The target is a deaminase from Bacteroidales.

Target sequence: MAKVQIVFAMTIDGYFPDDDRLMEWIREDRNGFILWEQHGTFSIAPDYPMVDLICFKDSASSDSIFQAIISKREDTEILRRLSVYHLPDEIVIYMLPVISGHGIRISDFLDPCFWNLHSSKSFRNGICRLIYRKTLQ

Starting binder: GVSRELREFARELLEKREEGIAAFNPDQKRQVLAFIKDMFAENRKQFGNKFDPKDPEHQAFAARYRPGFRVLLRRKAQ

Computed backbone of the complex, before any changes:
Amino acid sequence: MAKVQIVFAMTIDGYFPDDDRLMEWIREDRNGFILWEQHGTFSIAPDYPMVDLICFKDSASSDSIFQAIISKREDTEILRRLSVYHLPDEIVIYMLPVISGHGIRISDFLDPCFWNLHSSKSFRNGICRLIYRKTLQ
Amino acid sequence: GVSRELREFARELLEKREEGIAAFNPDQKRQVLAFIKDMFAENRKQFGNKFDPKDPEHQAFAARYRPGFRVLLRRKAQ
């Protein structure tokens, strides 16, 4: 069974970031999204059928990573679709040192459930990367 | 793997109810996923991952599962 991994950035108060400079770092620095793209086996397109994903996740190798990188606002639709079927196994969060107070709230696209903190790392620009994994179902 | 036609059958049943499923609690969502996986496993066992929507035996198989989808998809969060 493959792992479904979601990688995204959010503000301290949970919004999709508007900050162009920090998002440029997230997208282009070797410690940002590029780090995770290198390990993805299959990139989940925003319009990919969820029933197909359910089937292919079960049949794929346990070494496989089905990955959604939330780079643009439009990519948040994949979060909603994955959550409908409780599919995400791991989330990688880049927490920006920003309070937005408005915009797309990422938590609106994620189901509430318990997540175990696997690791955390802070960067000199004030971004903190958090890796959470689901507990046993 | 699971045939395209059976995946389309499942999508047709689920697509009309995705708003309702989105409101489910995690246990209910897991039950929907488990039901879909059970249908796929049973199709593999009985028909070797073949599903022809025009075949009477495959139609009977689909008719066996359709009521279960209706029951599952009408549940509300507690």
């Amino acid at each position: 069974m493959a792992k479904v991994q979601i990688v995204f950035a959010m503000t301290i108060d949970g919004y999709f970031p508007d900050d162009d400079r920090l998002m440029e770092w997230i997208r282009e620095d070797r410690n940002g999204f590029i780090l995770w793209e290198q390990h993805g086996t299959f990139s989940i397109a925003p319009d990919y059928p969820m029933v197909d994903l359910i089937c292919f996740k079960d049949s794929a190798s346990s070494d496989s990573i089905f990955q959604a990188i939330i780079s643009k606002r439009e990519d948040t639709e994949i979060l909603r679709r994955l959550s409908v079927y409780h599919l995400p196994d791991e989330i990688v969060i880049y927490m920006l040192p920003v309070i937005s107070g408005h915009g797309i709230r990422i938590s609106d696209f994620l189901d509430p459930c318990f997540w175990n903190l696997h690791s955390s790392k802070s960067f000199r620009n004030g971004i903190c990367r958090l890796i959470y994994r689901k507990t046993l179902q | 793997g699971v045939s395209r036609e059976l995946r389309e059958f499942a999508r047709e049943l689920l697509e009309k109810r995705e708003e309702g499923i989105a409101a489910f609690n995690p246990d209910q969502k897991r039950q929907v996923l488990a039901f879909i996986k059970d249908m796929f496993a049973e199709n593999r066992k009985q028909f070797g991952n073949k599903f022809d929507p025009k075949d009477p035996e495959h139609q009977a198989f689909a008719a066996r599962y359709r009521p279960g989808f209706r029951v599952l998809l009408r549940r509300k969060a507690q």

All structures and effects on binding described here are computed by a model, not measured.

What happens when the binder takes Val2Arg in its opening loop and Arg30Phe in helix 2?

Prediction: The pair ranks worse than the start. Val2 rested against target Cys55, while Arg30 hydrogen-bonded to target His86 and touched Gln137. Phenylalanine cannot supply that bond, but the variant has no reliable placement, and either swap could be responsible.

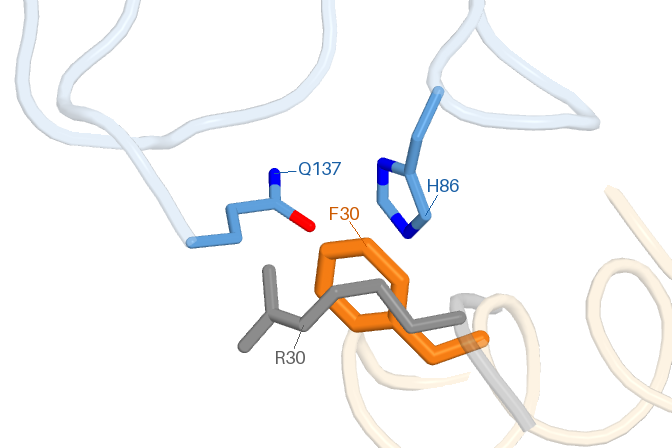
Arg30Phe beside target His86 and Gln137, with the old side chain gray, the new one orange and target residues blue. Here and below, any dashes link polar atoms that lie close in one sampled model; the discussion ignores those that don't recur across predictions.

How does Leu14Ala, in helix 1, compare with the starting design?

Prediction: It is predicted to be tolerated, ranking about the same, and is not kept. Alanine still touches target Tyr85, suggesting that leucine's bulk is dispensable. Elsewhere, binder Pro26 gains contact with target Pro112, while binder Lys29 loses its salt bridge to target Asp111.

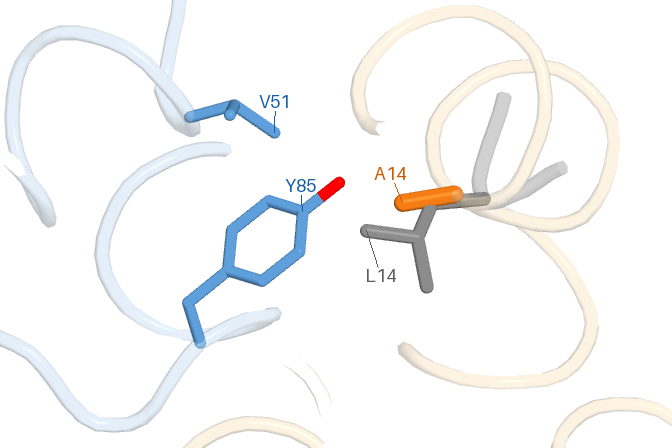
Leu14Ala near target Val51 and Tyr85.

What do Lys37Met and Phe40Trp do together in helix 2?

Prediction: The calculation disfavors them. Lys37 touched target Ile54 and formed a salt bridge with Asp58, and Phe40 lay against target Val51 and Cys55. The new binding arrangement is uncertain, so the lost charge and the larger ring both remain possible causes.

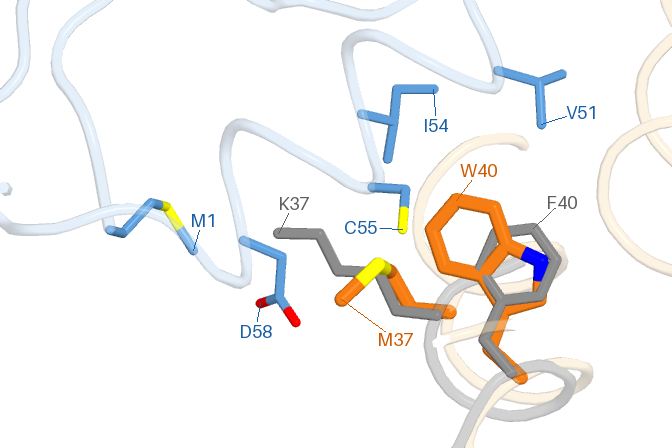
Phe40Trp and Lys37Met with target Met1, Val51, Ile54, Cys55 and Asp58.

How does the binder fare with Ala10Leu in helix 1?

Prediction: The modelled interface improves, and this becomes the running best. Both side chains touch target Val51, but leucine probably covers that nonpolar residue more fully. Binder Ile21, Pro26 and Ile36 gain contacts with target Tyr85, His86 and Ile54, respectively, although binder Lys37 loses its salt bridge and Phe40 leaves target Val51.

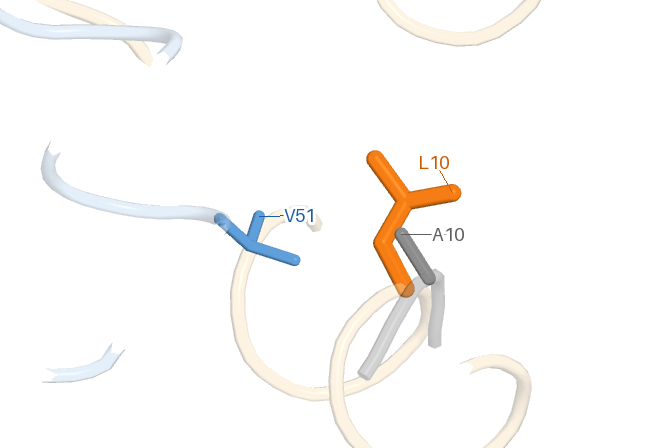
Ala10Leu next to target Val51.

With Leu10 carried forward, what follows from Arg7Tyr in helix 1 and Pro26Ala in helix 2?

Prediction: A much weaker binder is expected. Arg7 formed a salt bridge with target Asp52 and touched Cys55, while Pro26 met target His86. The model cannot place the variant confidently. Losing the charge pair is a plausible cause, though this trial does not isolate it.

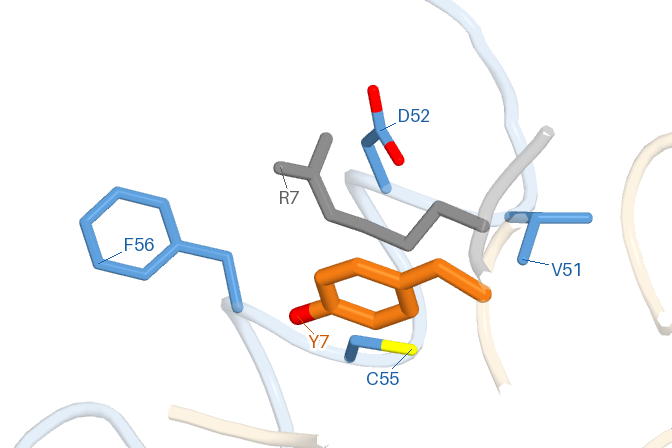
Arg7Tyr among target Val51, Asp52, Cys55 and Phe56.

What about Arg7Val in helix 1 with Lys29Val in helix 2?

Prediction: This pair ranks far worse than the running best. Lys29 hydrogen-bonded to the backbone of target Ser83, touched Val84 and His86, and paired with Asp111. Short, uncharged valines can reproduce neither that salt bridge nor Arg7's, which may explain why no dependable complex emerges.

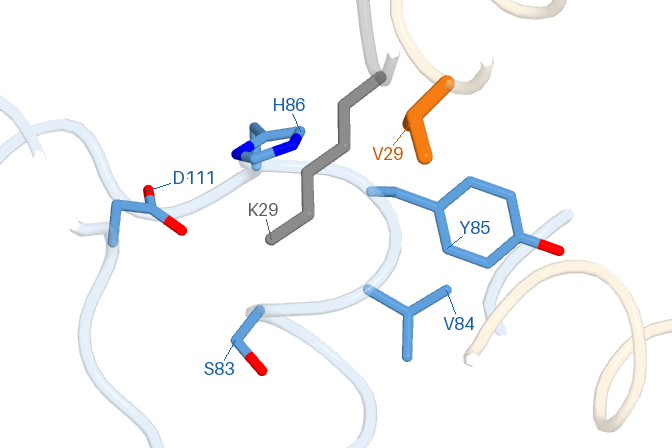
Lys29Val with target Ser83, Val84, Tyr85, His86 and Asp111.

How does the calculation treat Arg11Ile in helix 1 combined with Val32Asp in helix 2?

Prediction: They are strongly disfavored. Arg11 lay against target Pro49, and Val32 against target Tyr85. The new contacts are unresolved, but burying aspartate's charge beside an aromatic ring could be costly, as could losing arginine's reach.

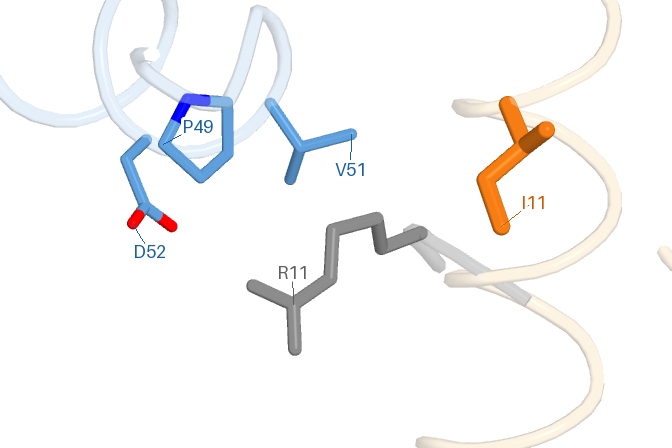
Arg11Ile, overlaid on the earlier design's pose, near target Pro49, Val51 and Asp52.

What does Arg11Ala do on its own?

Prediction: The modelled interface deteriorates. Arginine's contact with target Pro49 gives way to an alanine that only grazes Val51, and binder Lys37 regains its salt bridge without making up the difference. A long, positive side chain may suit this spot, since Arg11 paired with target Asp52 in the starting design.

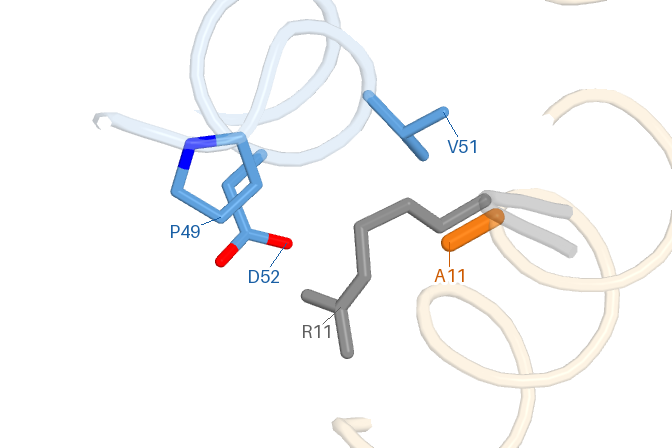
Arg11Ala near target Pro49, Val51 and Asp52.

What is the effect of Val71Ala in helix 3?

Prediction: The swap is predicted to be advantageous and joins Leu10 in the running best. Neither valine nor alanine makes lasting contact with the target here, so the contacts do not explain the gain.

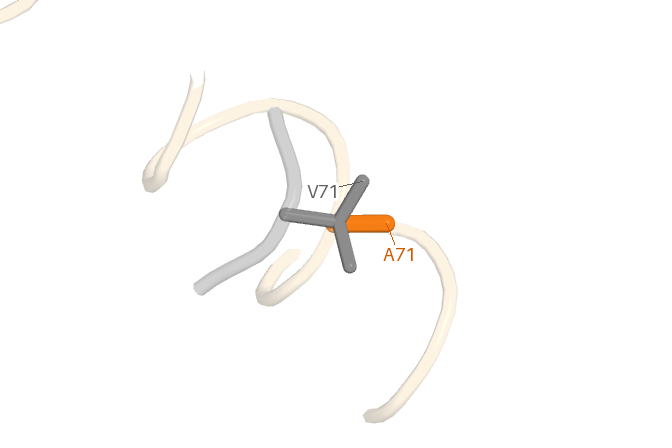
Val71Ala, with no target residue close enough to draw.

Where does Leu33Phe, in helix 2, rank against this running best?

Prediction: It ranks worse. Leucine touched both Ile54 and Leu87 of the target, whereas phenylalanine keeps only Leu87. Binder Leu14 gains contact with target Tyr85, but binder Ile36 leaves target Ile54, and binder Lys29 loses its bond to the target's Ser83 backbone. The rigid ring may fit this nonpolar patch poorly and displace its neighbors.

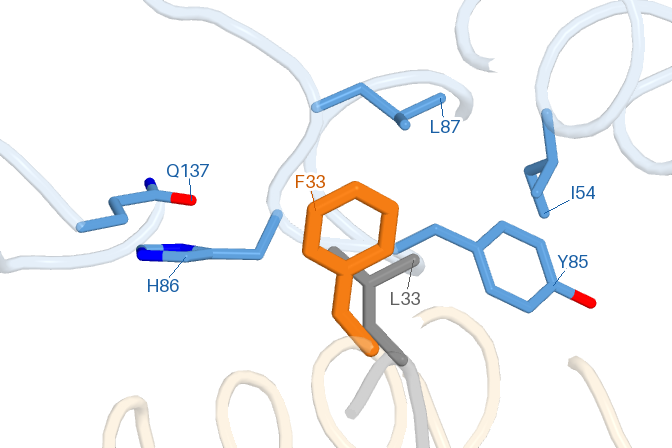
Leu33Phe among target Ile54, Tyr85, His86, Leu87 and Gln137.

What happens when Arg7Tyr is the only swap?

Prediction: It is predicted to be highly damaging. Arginine's salt bridge to target Asp52 and contact with Cys55 give way to a complex the model cannot settle. This swap alone is enough for a large loss, probably because neutral tyrosine cannot complement the aspartate's charge.

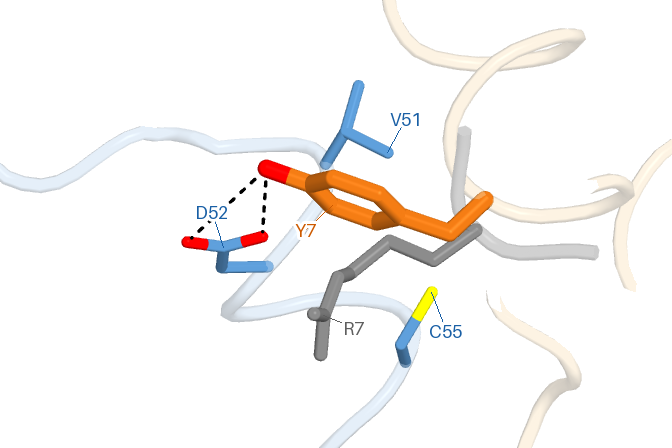
Arg7Tyr beside target Val51, Asp52 and Cys55.

How do Val2Leu in the opening loop and Phe40Leu in helix 2 fare?

Prediction: The modelled interface deteriorates sharply. Val2 touched target Cys55 and Asp58, its backbone bonding to Ser59, while Phe40 spanned target Ile54, Cys55 and Asp58. The variant has no trustworthy placement. Both swaps stay nonpolar, so shape seems to matter at one position or both.

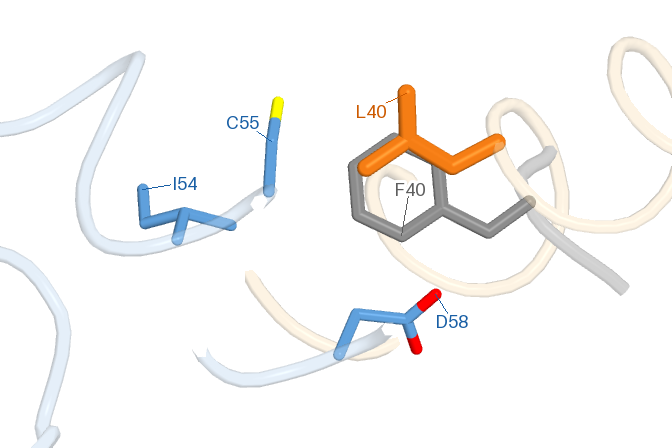
Phe40Leu with target Ile54, Cys55 and Asp58.

What does Gly1Tyr do at the binder's amino terminus?

Prediction: A weaker binder is expected. Like glycine, tyrosine only brushes target Ser59, so the ring finds no substantial partner. Binder Lys29 gains a salt bridge to target Asp111, which leaves the decline unexplained by contacts.

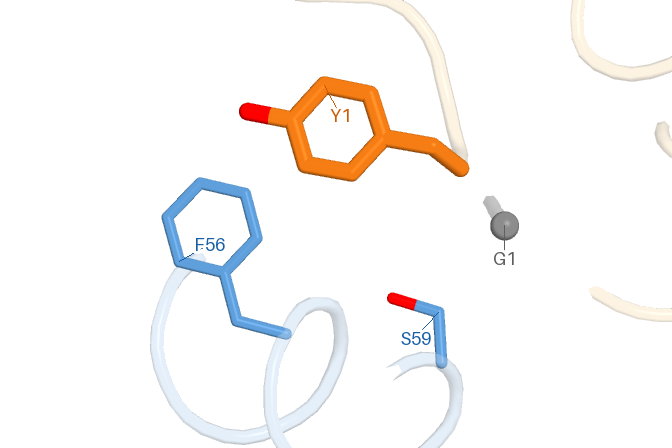
Gly1Tyr near target Phe56 and Ser59.

What comes of Leu10Ala in helix 1 together with Lys54Asn in a binder loop?

Prediction: The combination ranks far worse. Ala10 still touches target Val51, and binder position 54 has no steady partner before or after. Binder Ile21 and Ile36 lose the contacts that arrived with Leu10. Binder Glu18 and Lys37 gain salt bridges to target Arg81 and Asp58, and binder Phe40 returns to target Val51, yet these do not compensate. Undoing Ala10Leu is the likely cause, though Lys54Asn may contribute.

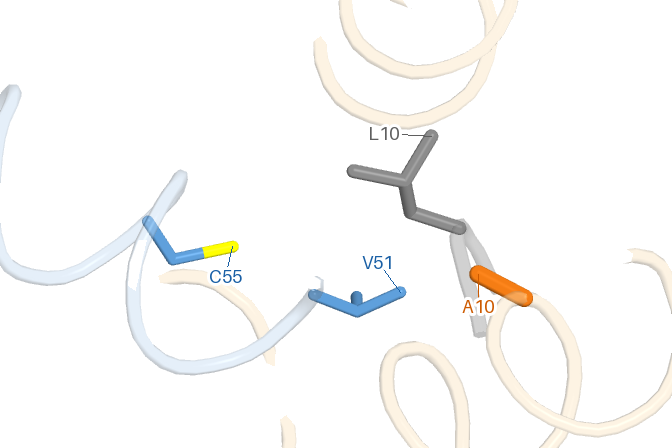
Leu10Ala beside target Val51 and Cys55.

How does the design respond to Leu6Phe in helix 1?

Prediction: The calculation strongly disfavors it. Neither residue stays in touch with the target, so the ring probably acts indirectly by shifting the helices. Binder Ala22 gains contact with target Val84, but binder Arg7 and Leu10 lose their packing against target Asp52 and Val51, and binder Lys29 loses its bond to target Ser83.

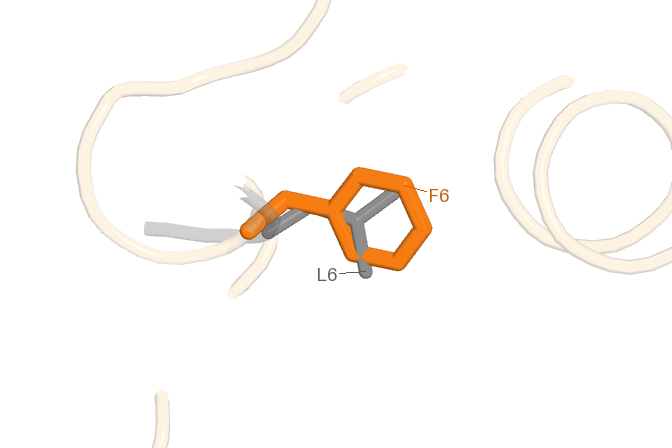
Leu6Phe, with no target residue within drawing range.

What happens with Pro26Val and Lys37His, both in helix 2?

Prediction: The modelled interface improves greatly, and both swaps are kept. Pro26 touched target Pro112, whereas valine lies against His86, Asp111 and Cys113. Lys37 only grazed target Met1, whereas histidine rests against it and hydrogen-bonds to Asp58. Binder Leu14 and Ala22 also gain contacts with target Tyr85 and Val84, and binder Lys29 adds a hydrogen bond to target Ser83. Helix 2 appears to sit more snugly, though neither swap can be credited alone.

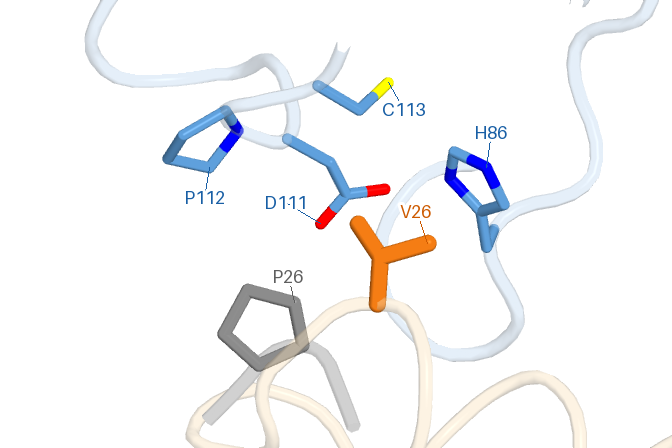
Pro26Val with target His86, Asp111, Pro112 and Cys113.

The best design overall carries Ala10Leu, Pro26Val, Lys37His and Val71Ala. It ranks far better than the start, and its interface is predicted with confidence.

Final binder: GVSRELREFLRELLEKREEGIAAFNVDQKRQVLAFIHDMFAENRKQFGNKFDPKDPEHQAFAARYRPGFRALLRRKAQ

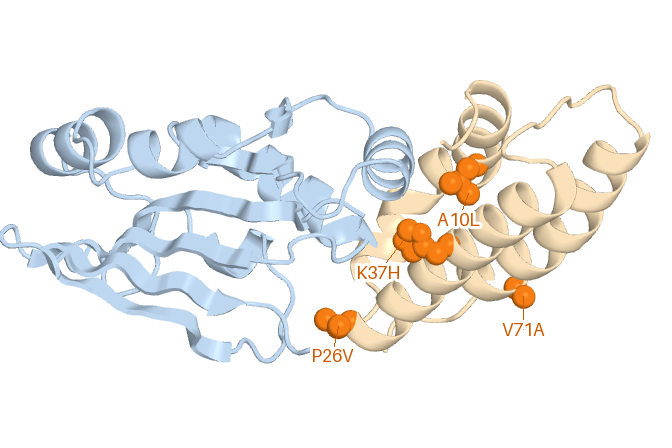
The final complex, with the target pale blue, the binder pale orange and side chains that differ from the start as orange spheres.

The predictions favor a binder with a well-fitted nonpolar center: Leu10 on target Val51, Ile21 and Val32 on target Tyr85, and Leu33, Ile36 and Phe40 around target Ile54. Around it they favor long, positive side chains facing acidic ones, with Arg7 and Arg11 at target Asp52 and Lys29 at target Asp111 and Ser83. Valine at binder position 26 and a hydrogen-bonding histidine at 37 are favored as a pair. Alanine is tolerated at 14 and, for unclear reasons, preferred at 71.

The predictions argue against giving up the binder's arginine at 7 or 11 and against adding aromatic bulk at 1, 6 or 33. They also suggest keeping its Val2, Lys29, Arg30, Val32 and Phe40, although that evidence comes only from paired swaps.